# Minibinder mutations against a Filimonas zeae helix-turn-helix protein

Target sequence: MITEPPFSTAKKLIDSGHIQNIKDLLDTVPKTRLARAMKTAPERFNKLIENPPLFTFEDAYKIADLIGVDERTLVLIIHEEKVRQQQFKEKAQKTKTKK

Starting binder sequence: SKELKRQFDKIQRTLRRIMDKVDEENGPVEILRKPVKKIRKARIAYENADLGGAEEFIREARKDIKRLRREVKANQ

The target is a Cro/C1-type HTH DNA-binding domain-containing protein from Filimonas zeae, and the sequence shown may be one domain of it. The binder is a 76-residue minibinder that meets it with two helices.

The site is mostly helical. Binder helix 1 lies against target Pro5, Ser8, Thr9 and Lys12 and the stretch from Leu26 to Pro30. Helix 2 runs past target Lys12, Leu13 and the loop residue His18, then reaches a charged patch formed by Lys23, Asp24, Asp27 and Arg84, with Phe88 alongside.

All structures and binding effects described here come from computation, not experiment. Mutations are in the binder, and each mutant is built on the best design so far and compared with it.

## R16M

R16M leaves the binder a weaker one, according to the prediction. Binder Arg16, in helix 1, hydrogen-bonds to the backbone of target Leu26 and Asp27 and rests against Pro30. Methionine keeps a long, flexible side chain but has no hydrogen-bond donor to offer backbone carbonyls. The mutant cannot be placed reliably on the target, so its contacts are unknown, but losing these hydrogen bonds is a plausible cause. Arg16 stays.

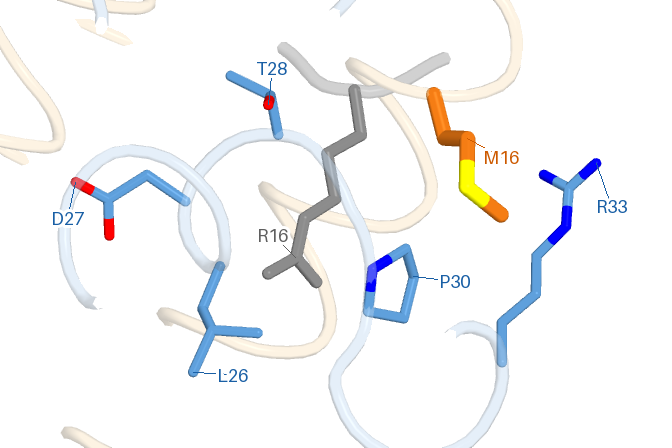
R16M beside target Leu26, Asp27, Thr28, Pro30 and Arg33, with the old side chain in gray, the new one in orange and target residues in blue. Each close-up shows one of several predicted models, with close polar atoms joined by dashes; the text counts only contacts that most of the models share.

## E47M

In the E47M mutant, the predicted association with the target is weaker than in the best design so far. Binder Glu47, in helix 2, forms a salt bridge with target Arg84 and lies against Phe88. Methionine could in principle suit the aromatic ring, but it cannot pair with the arginine. No dependable model of the complex emerges, which suggests that a nonpolar contact is no substitute for the charge. The mutation is dropped.

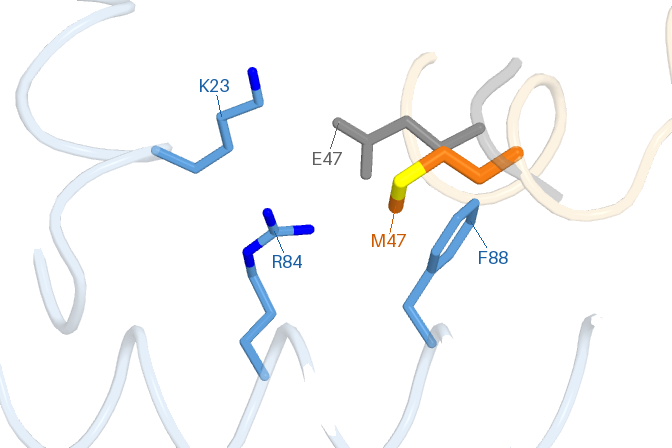
E47M laid onto the earlier design's pose, with target Lys23, Arg84 and Phe88.

## E47R

Under E47R, the computed affinity moves downward. This mutation reverses the charge of the same helix 2 residue, replacing the partner of target Arg84 with another arginine, in a region that also holds target Lys23. The binding mode becomes uncertain. Repulsion among positive side chains may add to the loss of the salt bridge, and Glu47 is retained.

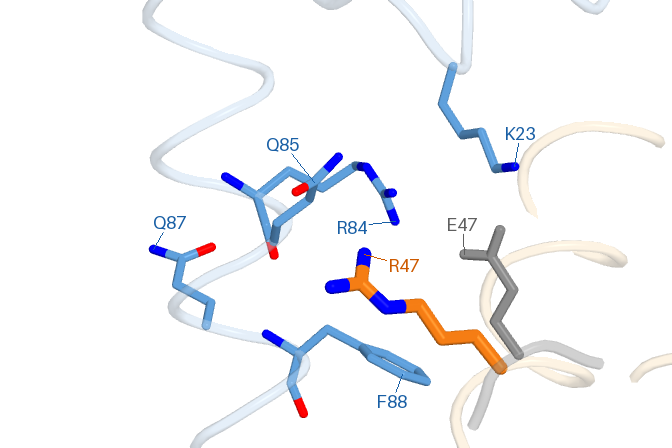
E47R laid onto the earlier design's pose, with target Lys23, Arg84, Gln85, Gln87 and Phe88.

## V36L

Predicted binding to the target is enhanced by V36L. Binder Val36, in helix 2, only grazes target Leu13, whereas leucine reaches one carbon farther and packs against it. The gain probably comes from closing a small gap between nonpolar side chains, and leucine also tends to suit a helix better than the beta-branched valine. This mutant becomes the best design so far.

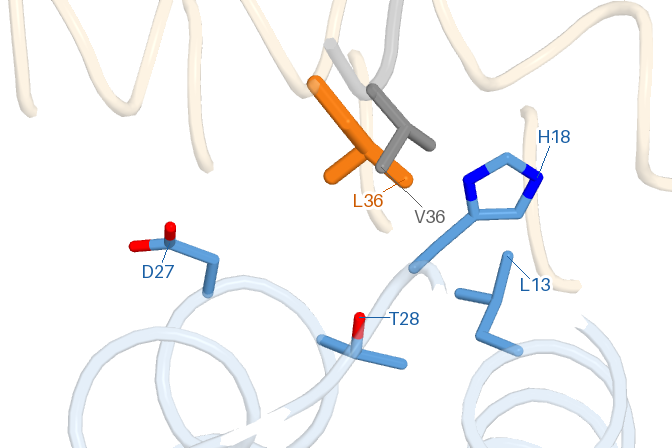
V36L with target Leu13, His18, Asp27 and Thr28.

## N48P

The likely effect of N48P is that binding gets much weaker. Binder Asn48, in helix 2, makes only glancing contact with target Phe88, so that contact alone hardly explains the loss. Proline lacks a backbone amide hydrogen and restricts the chain's geometry, and it may distort the helix right beside Glu47. The mutant has no trustworthy placement on the target, and Asn48 is kept.

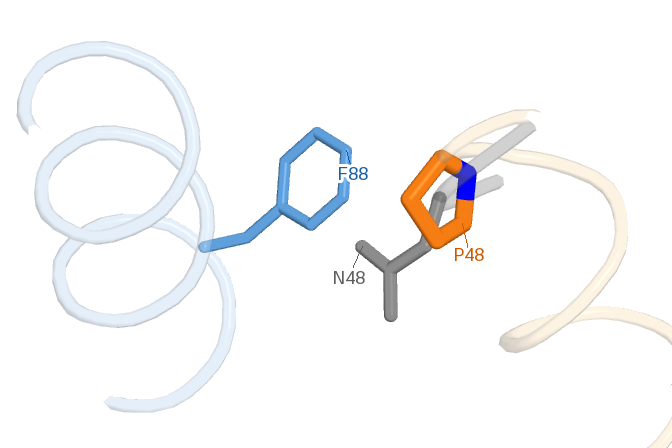
N48P laid onto the earlier design's pose, with target Phe88.

## E47Q

With E47Q in place, the binder is predicted to fall far short of the best design so far. Glutamine has nearly the size and shape of glutamate and can still form hydrogen bonds, but it cannot make the salt bridge to target Arg84. The complex is no longer modelled with confidence. Because so little besides charge changes, this result points strongly to the negative charge as what matters at binder position 47. The mutation is set aside.

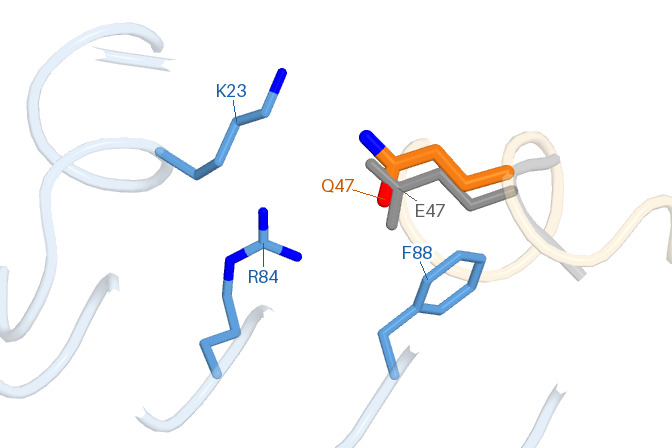
E47Q laid onto the earlier design's pose, with target Lys23, Arg84 and Phe88.

## E47A

E47A leaves a much weaker binder in the prediction. Alanine is well suited to a helix, but it removes both the carboxylate that pairs with target Arg84 and the reach needed to touch Phe88. Again the position of the binder is unresolved. Methionine, arginine, glutamine and alanine differ widely, yet all lack a negative charge, which is the simplest reading of their shared result. Glu47 remains.

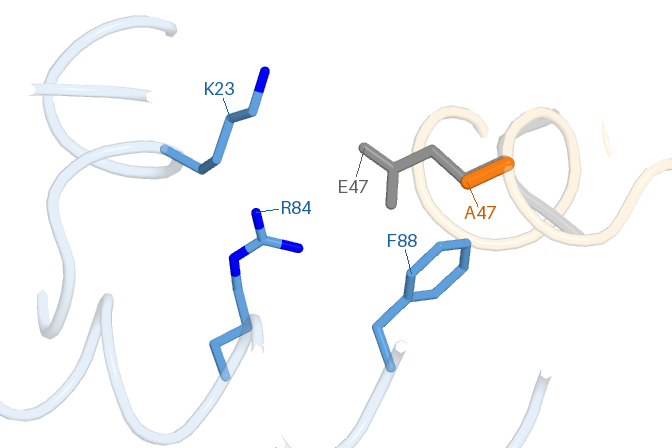
E47A laid onto the earlier design's pose, with target Lys23, Arg84 and Phe88.

## D20E

In the D20E mutant, computed binding is about as strong as in the best design so far. Binder Asp20, in helix 1, sits against target Pro5, and the longer glutamate touches Pro6 as well. The added contact brings no clear benefit, perhaps because the side chain still presents a charged tip to nonpolar proline rings. The mutation is not carried forward.

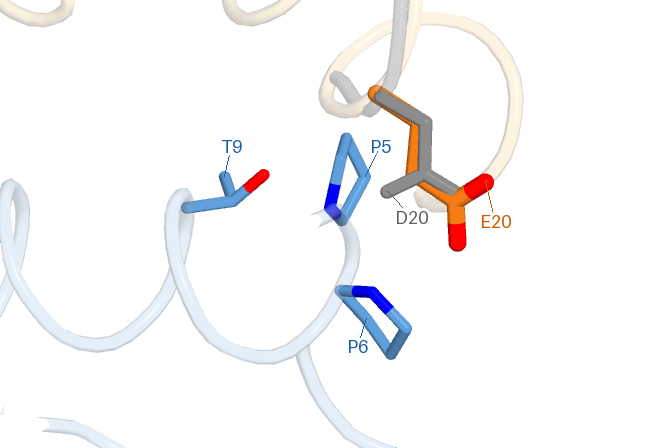
D20E with target Pro5, Pro6 and Thr9.

## R43A

Under R43A, the predicted affinity drops steeply. Binder Arg43, in helix 2, forms salt bridges with target Asp24 and Asp27 and packs against Lys23, although it also lies near the like-charged target Arg84. Alanine would relieve that repulsion but gives up the favorable interactions, and no reliable complex is obtained. Pairing with the aspartates appears to be worth much more than the nearby positive charge costs, so Arg43 stays.

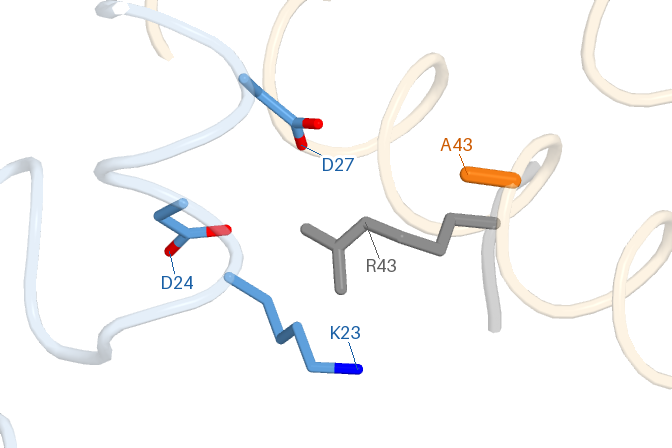
R43A with target Lys23, Asp24 and Asp27.

## R33K

Modelled binding to the target is greatly enhanced by R33K. Binder Arg33, in helix 2, only brushes target His18 in the best design so far. Lysine settles against both Leu13 and His18 and hydrogen-bonds to Ser16. The charge is unchanged, so the difference is probably one of fit: a slim chain ending in a small amino group may enter a space that the broad guanidinium group cannot. The best design so far now carries V36L/R33K.

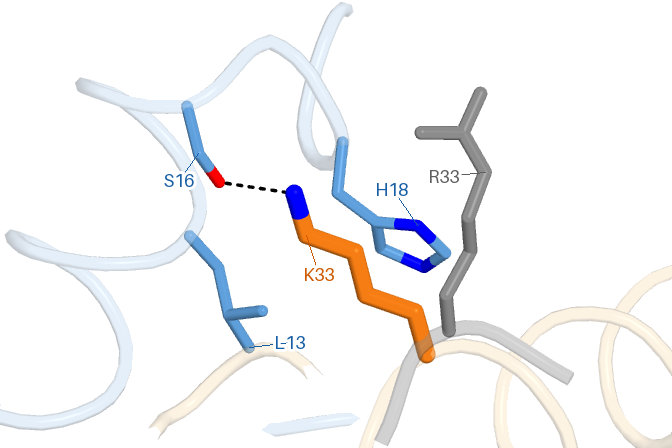
R33K with target Leu13, Ser16 and His18.

## V29W

The likely effect of V29W is that binding weakens sharply. Binder Val29, in helix 2, nestles against target Lys12 and Leu13. Tryptophan is also hydrophobic but far bulkier, and the mutant yields no convincing bound arrangement. The indole ring may simply be too large for the space that valine occupies, holding the helix away from the target. Val29 is kept.

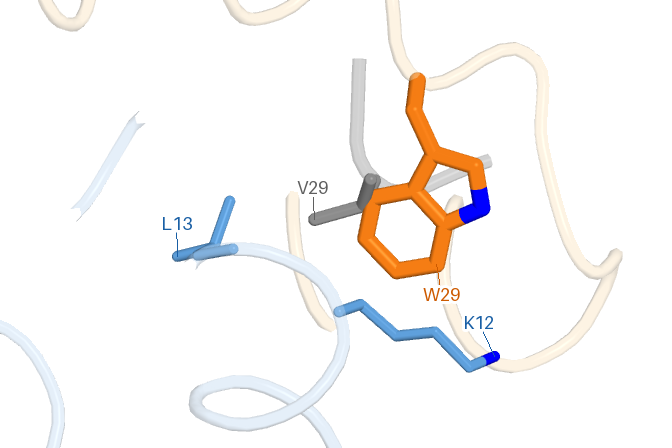
V29W with target Lys12 and Leu13.

## L36W

With L36W in place, the binder is expected to bind far less well than the best design so far. Binder Leu36 packs against target Leu13 and His18 at this stage. Tryptophan keeps those neighbors, extends to Ile19, Asp24 and Asp27, and hydrogen-bonds to Thr28. Binder Met19, Arg40 and Arg43 also gain packing, against target Thr9, Asp24 and Asp27 respectively.

However, binder Val29 and Lys33 both lose contact with target Leu13, and Lys33 loses its hydrogen bond to Ser16. The large ring may disturb the seating of helix 2 while crowding an acidic patch, though the contacts do not establish the cause. Touching more of the target does not guarantee a better prediction, and Leu36 stays.

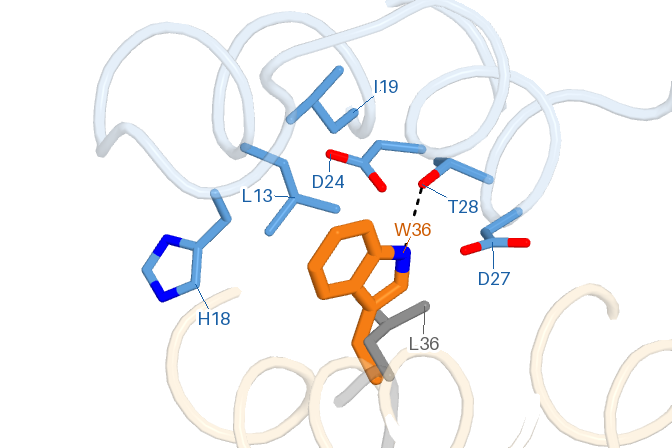
L36W with target Leu13, His18, Ile19, Asp24, Asp27 and Thr28.

## M19D

M19D leaves the binder much weaker by prediction. Binder Met19, in helix 1, lies against target Thr28. Aspartate is shorter and charged, so it would give up nonpolar packing and place a carboxylate in the neighborhood of target Asp27. Either effect could contribute, but without a credible model of the bound mutant they cannot be separated. Met19 is retained.

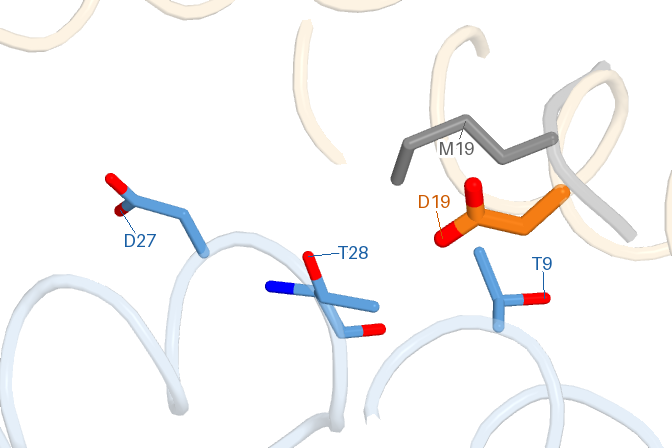
M19D laid onto the earlier design's pose, with target Thr9, Asp27 and Thr28.

## D20Y

In the D20Y mutant, the predicted hold on the target is stronger than in the best design so far. Where binder Asp20 touches only target Pro5, tyrosine packs against Pro5, Pro6 and Thr9 and hydrogen-bonds to the backbone of Thr28. Aromatic rings pair well with prolines, and the hydroxyl can anchor the far end of the side chain. This may be why tyrosine helps where the extra length of glutamate does not.

Elsewhere, binder Asp23 gains packing against target Lys12, and binder Glu47 forms a salt bridge with target Lys23. Binder Val29 and Lys33 lose their packing on target Leu13, and the Lys33 hydrogen bond to Ser16 disappears. L36W incurs the same losses, so they do not decide the outcome by themselves. The best design so far becomes V36L/R33K/D20Y.

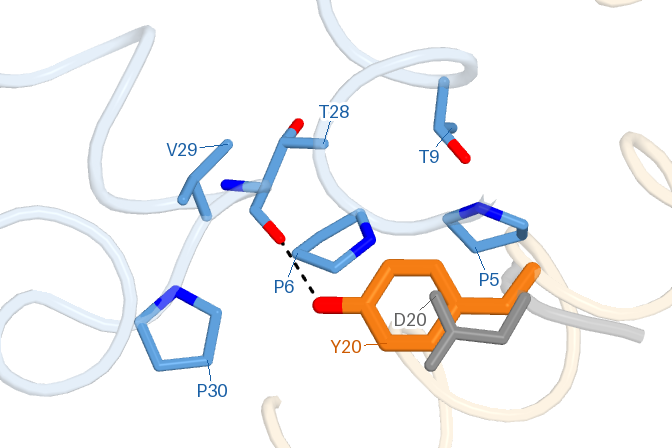
D20Y with target Pro5, Pro6, Thr9, Thr28, Val29 and Pro30.

## Y20M

Under Y20M, the modelled affinity falls a long way. Methionine at this helix 1 position still touches target Pro5 and Pro6, but it loses tyrosine's packing against Thr9 and the hydrogen bond to the Thr28 backbone. Binder Lys33 regains its bond to target Ser16, while binder Glu47 returns to target Phe88 and loses its salt bridge with Lys23.

Glutamate and methionine both reach the prolines, and neither brings the benefit of tyrosine. The ring, the hydroxyl or both therefore seem more important than length or hydrophobicity alone. Tyr20 stays.

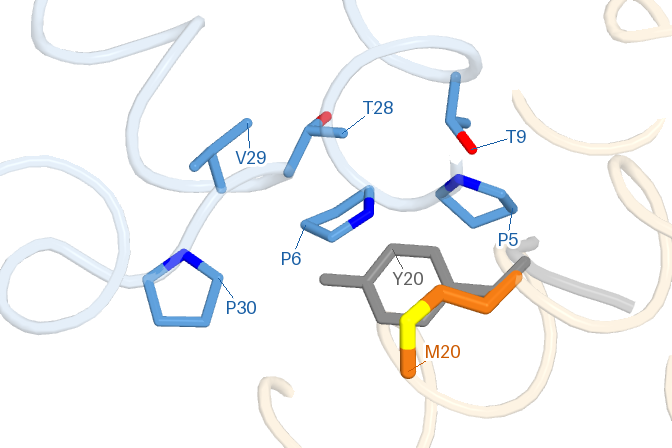
Y20M with target Pro5, Pro6, Thr9, Thr28, Val29 and Pro30.

## L36Q

Predicted binding to the target is diminished by L36Q. Binder Leu36 fits against target Leu13 and His18, whereas glutamine only skims these residues and Thr28. Binder Arg40 loses a hydrogen bond to His18, and binder Asp23 loses its packing on target Pro5.

In return, binder Arg16, Lys33 and Arg40 gain packing against target Asp27, His18 and Asp24 respectively, and binder Arg43 is no longer close to target Arg84, but these changes evidently do not compensate. Taken with valine and tryptophan, the result suggests that position 36 needs a nonpolar side chain of intermediate size. Leu36 is kept.

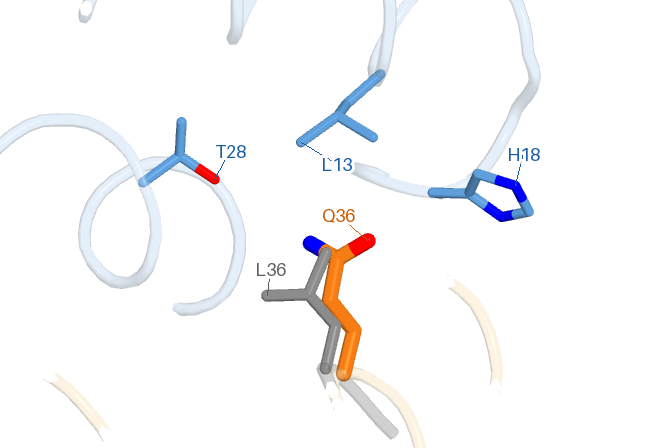
L36Q with target Leu13, His18 and Thr28.

## The best design and what the target favors

The best design overall is D20Y/R33K/V36L. It is predicted to bind far better than the starting design, and its interface is modelled with confidence.

Final binder sequence: SKELKRQFDKIQRTLRRIMYKVDEENGPVEILKKPLKKIRKARIAYENADLGGAEEFIREARKDIKRLRREVKANQ

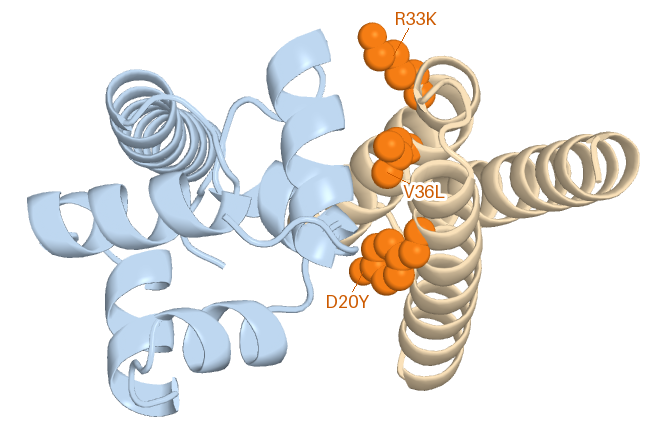
The whole final complex, with the target in pale blue, the binder in pale orange and the side chains that differ from the start as orange spheres.

On binder helix 1, the predictions favor tyrosine at position 20, covering target Pro5, Pro6 and Thr9 and bonding to the Thr28 backbone. They also favor Arg16 as a donor to the backbone of target Leu26 and Asp27, and the nonpolar Met19 against Thr28. Binder Asp23 bonds to target Ser8, Thr9 and Lys12, binder Gln12 bonds to target Asp27, and binder Glu24 rests on target Pro5, although these positions are untested by mutation.

On helix 2, the predictions favor modest nonpolar side chains, with Val29 against target Lys12 and Leu36 against Leu13 and His18. Lysine is preferred to arginine at binder position 33, but its contacts fade once Tyr20 is present, so its role in the final design is uncertain. The charged patch calls for complementary charges: Arg43 for target Asp24 and Asp27, and Glu47 for a basic partner, which is Arg84 at the start and Lys23 at the end. Binder Arg40, also untested, engages target His18 and Asp24.

The predictions disfavor removing the charge at binder position 16, 43 or 47, reversing it at 47, and placing aspartate at 19 or methionine at 20. They also weigh against tryptophan at 29 or 36, a polar glutamine at 36, and proline in the helix at 48.